Binding this site on an AfsR/SARP family transcriptional regulator from Actinomycetes posed a problem of mixed chemistry. Its helices present several arginines and an aspartate among alanines and leucines, so a binder had to cover nonpolar surface while accommodating charges of both signs. The binder was a nanobody of 116 residues. Nothing was measured experimentally; all structures and binding effects are computational predictions.

Target sequence: MPEWSDNEWVLIEQEQYHQLRLYALEAMARRLTAAGRHGEAVAAALSAVRAEPLRESAHRVLIDAHLAAGNRAAAQRQYEQCRRILLDELGLEPSDTLRRLVPHPTTR

Starting nanobody: QVQLVESGGGLVRTGGSLRLSCAASGSTFRIYAMKWYRQAPGLQREWIATIYSDGITEYASSVEGRFTGSRENEETVYLYLNNLEPEDTAVYYCEVFYYGERGGYWGQGTQVTVSS

Structure prediction before any mutation:
Amino acid sequence: MPEWSDNEWVLIEQEQYHQLRLYALEAMARRLTAAGRHGEAVAAALSAVRAEPLRESAHRVLIDAHLAAGNRAAAQRQYEQCRRILLDELGLEPSDTLRRLVPHPTTR
Amino acid sequence: QVQLVESGGGLVRTGGSLRLSCAASGSTFRIYAMKWYRQAPGLQREWIATIYSDGITEYASSVEGRFTGSRENEETVYLYLNNLEPEDTAVYYCEVFYYGERGGYWGQGTQVTVSS
């Protein structure tokens, strides 16, 4: 009982570190976008998306970086990727705040 | 074309509170972020807060816990200044960043004076 597995301790620390890294990548992407450093913003946001594809906020900062760079097509493609992943894995639609970032065809 | 108007400054005693507002107009582009800065006489302009279009806010450590930023609508933000101290005396400036535009636009500032 006093002996806890080092693996359990490591897994808990790894998850905390993972969340901190995601937070830092998203904060960095937001700051780089506001600084007009679009390539660096996209790279940071991509790292967050790849680390956690179900994290809507990671997709948000990537879409923002594309929009700030004037790359509307890339922003639209990223939104559709986020929507597909959320639907396929969780059965969820993206939030309204994310949806309003990009134009949508009049369908239903 | 772009106009930024800060308001809500004034004279207040130590421990008092103020609400500043920043309103942007004159652009067809959407706002990405609005930032607050302040400048005391003889000092450099200091970043104090950023309010992003999704409502996420960031603060300088010097004001965290005392100042709160919020977004009223797409073109207007507030900065609530609480527990004011004489060191908070400064002209407070707002800067707006638009999607698709390089650089920001500034207002003329609003004076905050905190007396002992």

Residues are numbered sequentially along each chain, not by an antibody scheme. A script chose each change to the binder and applied it to the best design so far.

The first design made the change K35S in CDR1, where the lysine only grazed the target's Ala34. The prediction for K35S was that binding went down. The variant could not be placed reliably on the target, and so faint a contact did not explain the loss.

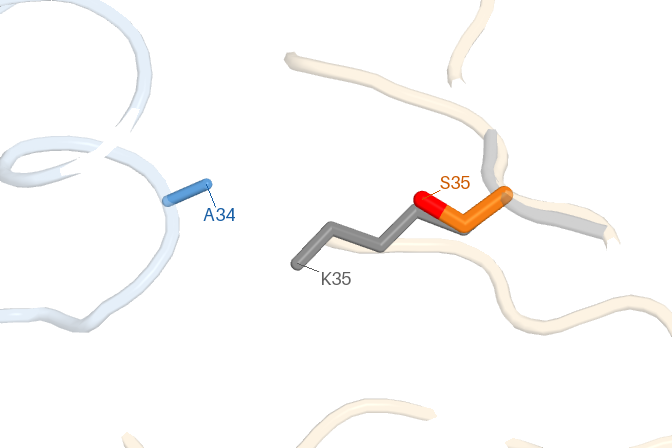
K35S laid onto the earlier pose near target Ala34, with the old side chain gray, the new one orange and the target blue. The close-ups each come from a single predicted structure, whose polar contacts are dashed; the description keeps to bonds found in a majority of the models.

Y32L replaced a CDR1 tyrosine that hydrogen-bonded to the backbone of the target's Arg30 and lay against its Thr33, Ala34 and Asp64. With Y32L, the predicted affinity for the target fell. No dependable pose emerged. Leucine has neither the hydroxyl nor the flat ring, so it probably gave up both the hydrogen bond and some packing.

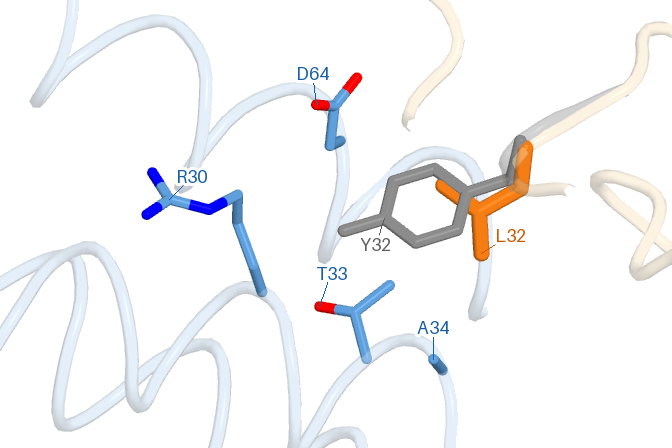
Y32L laid onto the earlier pose, with target Arg30, Thr33, Ala34 and Asp64.

The next design changed the same tyrosine by Y32T and added D54W in CDR2, where the aspartate rested against the target's Arg60. For this variant, the computed strength of binding shrank. Its contacts were uncertain. Threonine may have been too short to replace tyrosine, or tryptophan unsuited to the arginine, but the effects could not be separated.

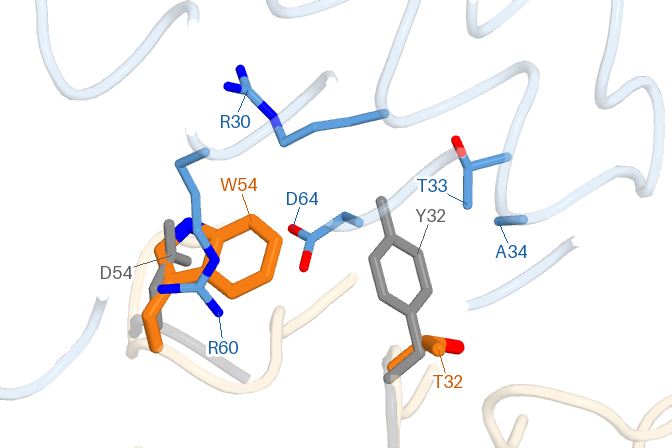
Y32T and D54W laid onto the earlier pose, with target Arg30, Thr33, Ala34, Arg60 and Asp64.

E58Q altered a CDR2 glutamate that lay along the target's Arg31 and formed a salt bridge with it. After E58Q, the predicted affinity was lower. The complex was poorly defined, but glutamine keeps nearly the shape of glutamate without its charge, which suggested that the salt bridge mattered.

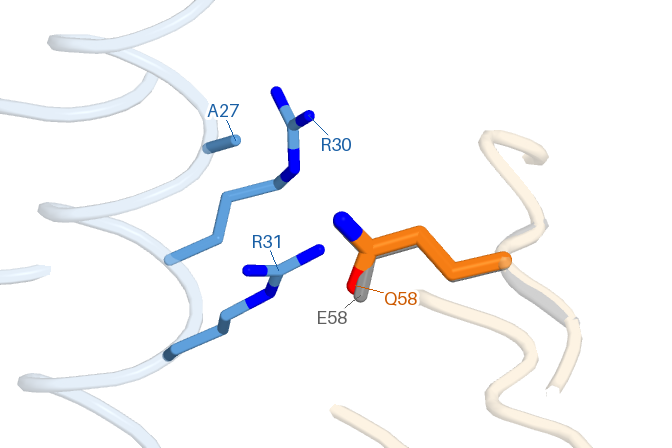
E58Q laid onto the earlier pose, with target Ala27, Arg30 and Arg31.

Y52E and E58A came together in CDR2, where the tyrosine leaned on the target's Arg30 and the glutamate paired with its Arg31. Against the best design so far, the pair was predicted to lose on binding. No trustworthy pose resulted. A new acid near target Arg30 apparently did not make up for removing both a ring and a salt bridge.

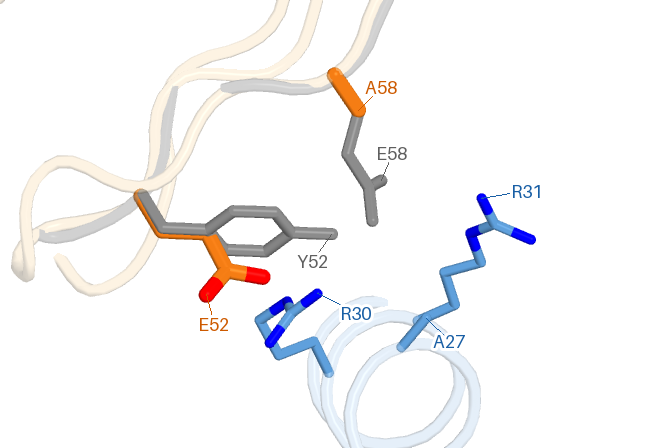
Y52E and E58A laid onto the earlier pose, with target Ala27, Arg30 and Arg31.

Another design combined R30L in CDR1 with F97D in CDR3. The binder's own Arg30 hydrogen-bonded to the backbone of target Arg100 and touched target Leu101, while the binder's Phe97 covered target Ala34. The computed verdict was that binding went down. The new contacts were unresolved; the lost hydrogen bond, a charge beside nonpolar alanine, or both could have been responsible.

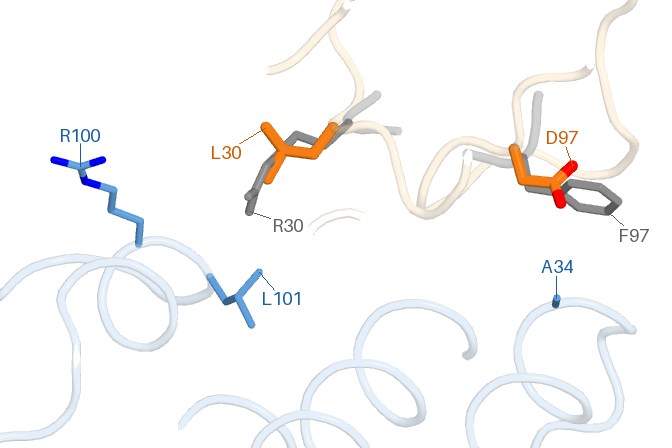
R30L and F97D, with target Ala34, Arg100 and Leu101.

F97G changed only the phenylalanine over the target's Ala34. With F97G, the modelled affinity fell, and the binder had no clear placement. Glycine leaves no side chain and makes the backbone more flexible, so it may have removed nonpolar cover or loosened the base of CDR3.

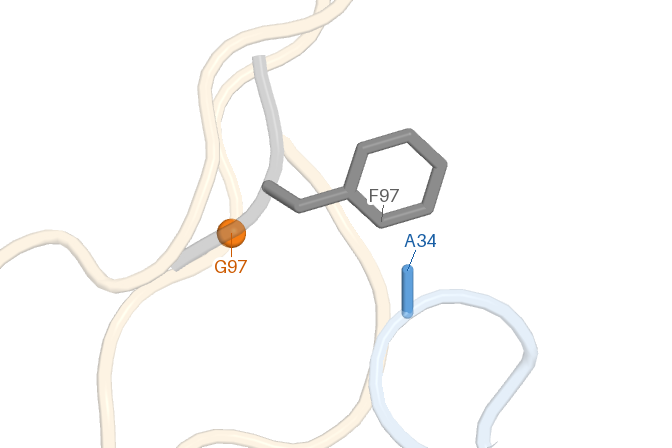
F97G, with target Ala34.

Y99I and G100F altered neighbours in CDR3. The tyrosine hydrogen-bonded to the target's Asp64 and pressed against its Asp64 and Leu67, while the glycine brushed its Leu67 and Ala68. For this variant, the predicted strength of binding shrank. No firm pose was available. Isoleucine cannot supply the tyrosine's hydrogen bond, and phenylalanine may have crowded the helix, but neither was tried alone.

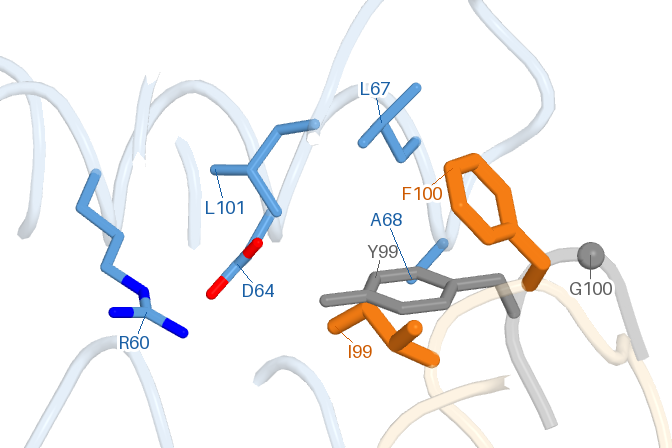
Y99I and G100F, with target Arg60, Asp64, Leu67, Ala68 and Leu101.

S53T and Y99Q changed a CDR2 serine that hydrogen-bonded to the target's Arg60 and the tyrosine at its Asp64 and Leu67. After these changes, the computed affinity was lower, and the interface was indistinct. Both replacements can form hydrogen bonds, so polarity alone seemed insufficient; the missing ring or the added methyl group might have spoiled the fit.

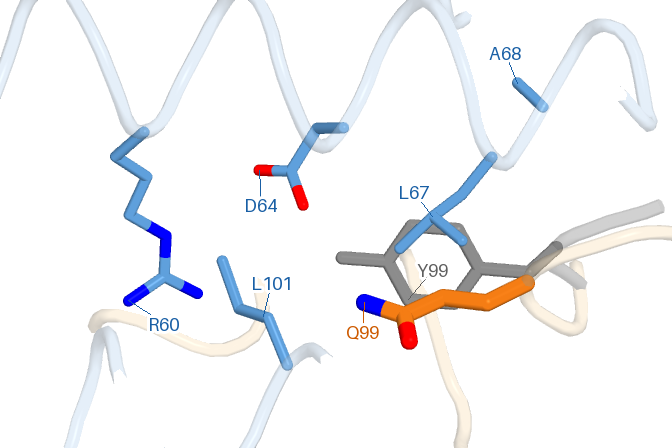
Y99Q, with target Arg60, Asp64, Leu67, Ala68 and Leu101.

I56L, at a CDR2 isoleucine lying against the target's Arg30, was paired with Y99F at that same tyrosine. Against the best design so far, still the starting nanobody, the pair likely lost on predicted binding. Its geometry was unsettled. Phenylalanine lacks the hydroxyl that bonded to target Asp64, a plausible cost, although leucine's different branching could also have contributed.

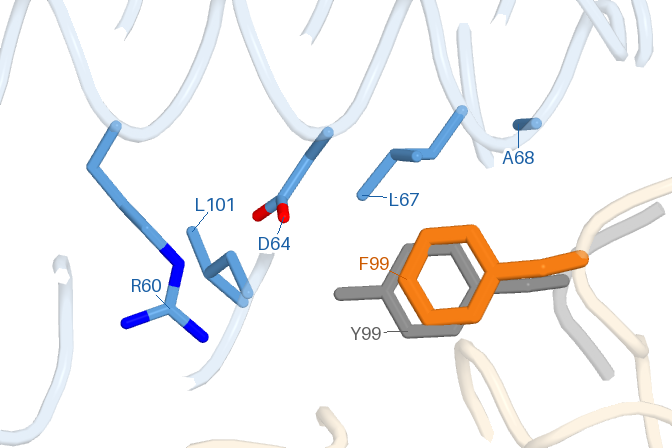
Y99F, with target Arg60, Asp64, Leu67, Ala68 and Leu101.

D54E changed the aspartate beside the target's Arg60, and R102P changed a CDR3 arginine with no persistent target contact. The prediction for the pair was that binding went up, and both were carried forward. The binder's Glu54 formed a salt bridge with target Arg30, though it also came near the like charge of target Asp64. The binder's Pro102 made no lasting contact. The longer acid may have helped through its reach, while proline may have stiffened the loop or helped by removing a positive charge from a binder facing arginines. Neither could be credited alone.

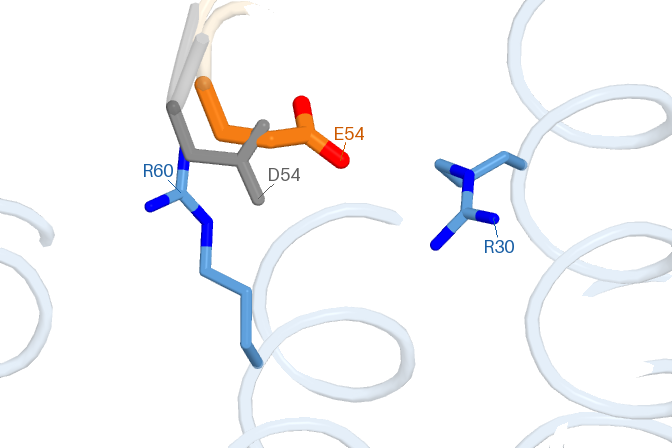
D54E, with target Arg30 and Arg60.

S53D and F97N replaced the serine bonded to the target's Arg60 and the phenylalanine that now covered its Ala34 and Ala35. With these changes, the predicted affinity fell sharply, and no reliable complex emerged. Asparagine may have been too polar for the alanines, or a further acid beside the binder's Glu54 may have been repelled by target Asp64.

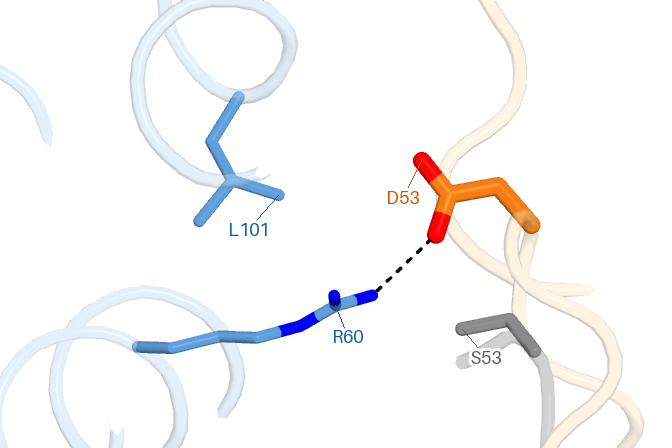
S53D, with target Arg60 and Leu101.

S53Y alone exchanged the serine at the target's Arg60 for tyrosine. For the S53Y variant, the computed strength of binding shrank greatly. The new contacts could not be assigned. The much larger side chain perhaps could not be accommodated as this particular design sat on the target.

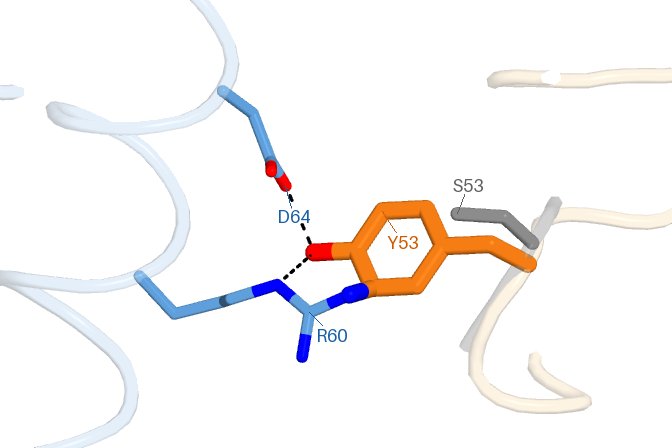
S53Y, with target Arg60 and Asp64.

G104S changed a CDR3 glycine that had no regular contact with the target. After G104S, the predicted affinity was far lower, and the binder's placement was uncertain. Contacts did not explain this; the loop may have needed a backbone conformation that glycine adopts more easily.

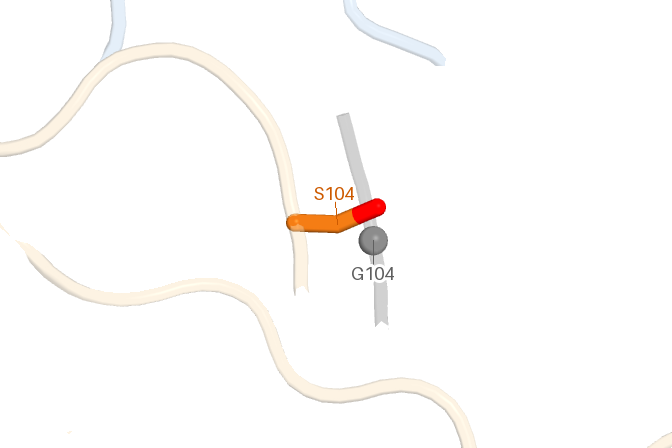
G104S, with no target residue close enough to be drawn.

F97V put valine in place of the ring over the target's Ala34 and Ala35. Against the best design so far, F97V was predicted to win on binding, and it was kept. Valine only skimmed target Ala34, so direct contact did not account for the gain. Given the losses with glycine and with designs containing aspartate or asparagine here, a compact, branched, nonpolar residue perhaps supported CDR3 while letting the binder settle more comfortably.

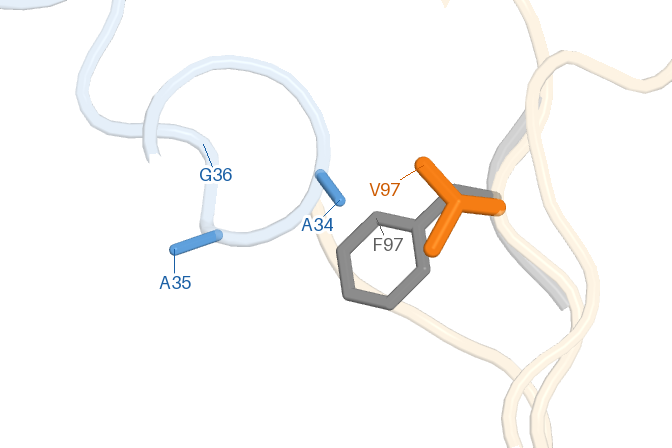
F97V, with target Ala34, Ala35 and Gly36.

T28S, at a CDR1 threonine with no sustained target contact, was combined with S53Y at the serine bonded to the target's Arg60. The computed verdict was that binding went up, and both changes were kept. The binder's Ser28 also lacked lasting contacts, but its Tyr53 lay against target Arg30 and Arg60. New hydrogen bonds joined binder Glu54 to target Thr97 and binder Tyr99 to target Arg60, while a backbone hydrogen bond between binder Gly100 and target Ala68 was lost. Aromatic rings pack well against arginine, yet S53Y had fared far worse earlier. Its effect therefore seemed to depend on context: F97V may have allowed a pose with room for the ring, though a role for T28S could not be excluded.

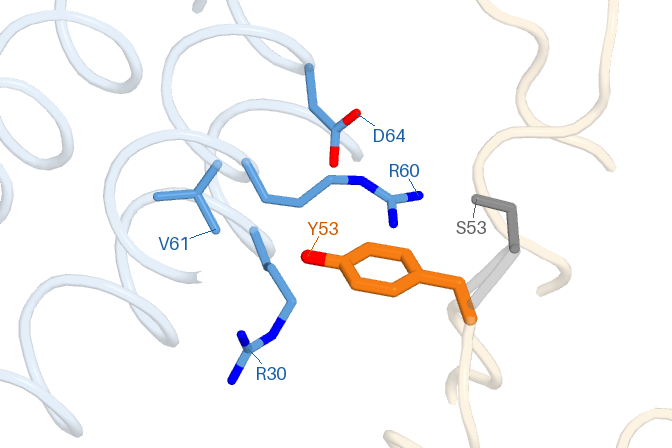
S53Y, with target Arg30, Arg60, Val61 and Asp64.

That design was the best overall, carrying T28S, S53Y, D54E, F97V and R102P. It was predicted to bind far better than the start, with moderate confidence in the modelled interface.

Final nanobody: QVQLVESGGGLVRTGGSLRLSCAASGSSFRIYAMKWYRQAPGLQREWIATIYYEGITEYASSVEGRFTGSRENEETVYLYLNNLEPEDTAVYYCEVVYYGEPGGYWGQGTQVTVSS

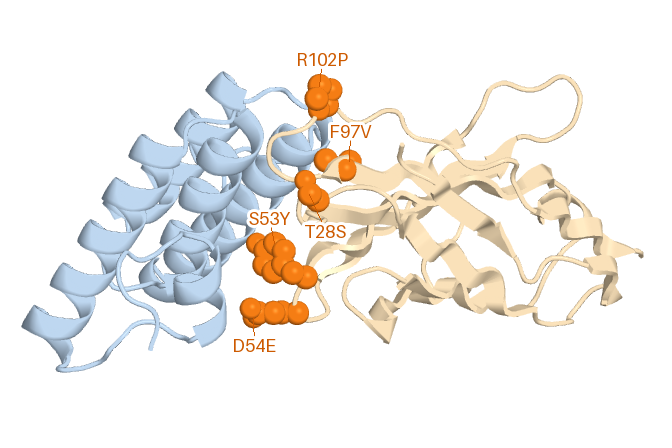
The whole final complex, with the target pale blue, the binder pale orange and the side chains that differ from the start as orange spheres.

Overall, the predictions favored meeting the target's arginines with acids and aromatic rings. The binder's Glu58 and Glu54 formed salt bridges with target Arg31 and Arg60, respectively, and its Tyr52, Tyr53 and Ile56 packed around target Arg30. Tyrosines suited binder positions 32 and 99, where they combined packing with hydrogen bonds, and the binder's Arg30 and Gly100 bonded to the target backbone at Arg100 and Leu101 and at Leu67, respectively.

The predictions also favored a compact nonpolar side chain at binder position 97 and glycine at 104. They argued against neutralizing the binder's Glu58, replacing its Tyr32 or shortening its Lys35 to serine and, less directly because the changes came in pairs, against replacing its Tyr99 or making position 97 polar. Tyrosine at binder position 53 was favored only in the company of Val97 and Ser28.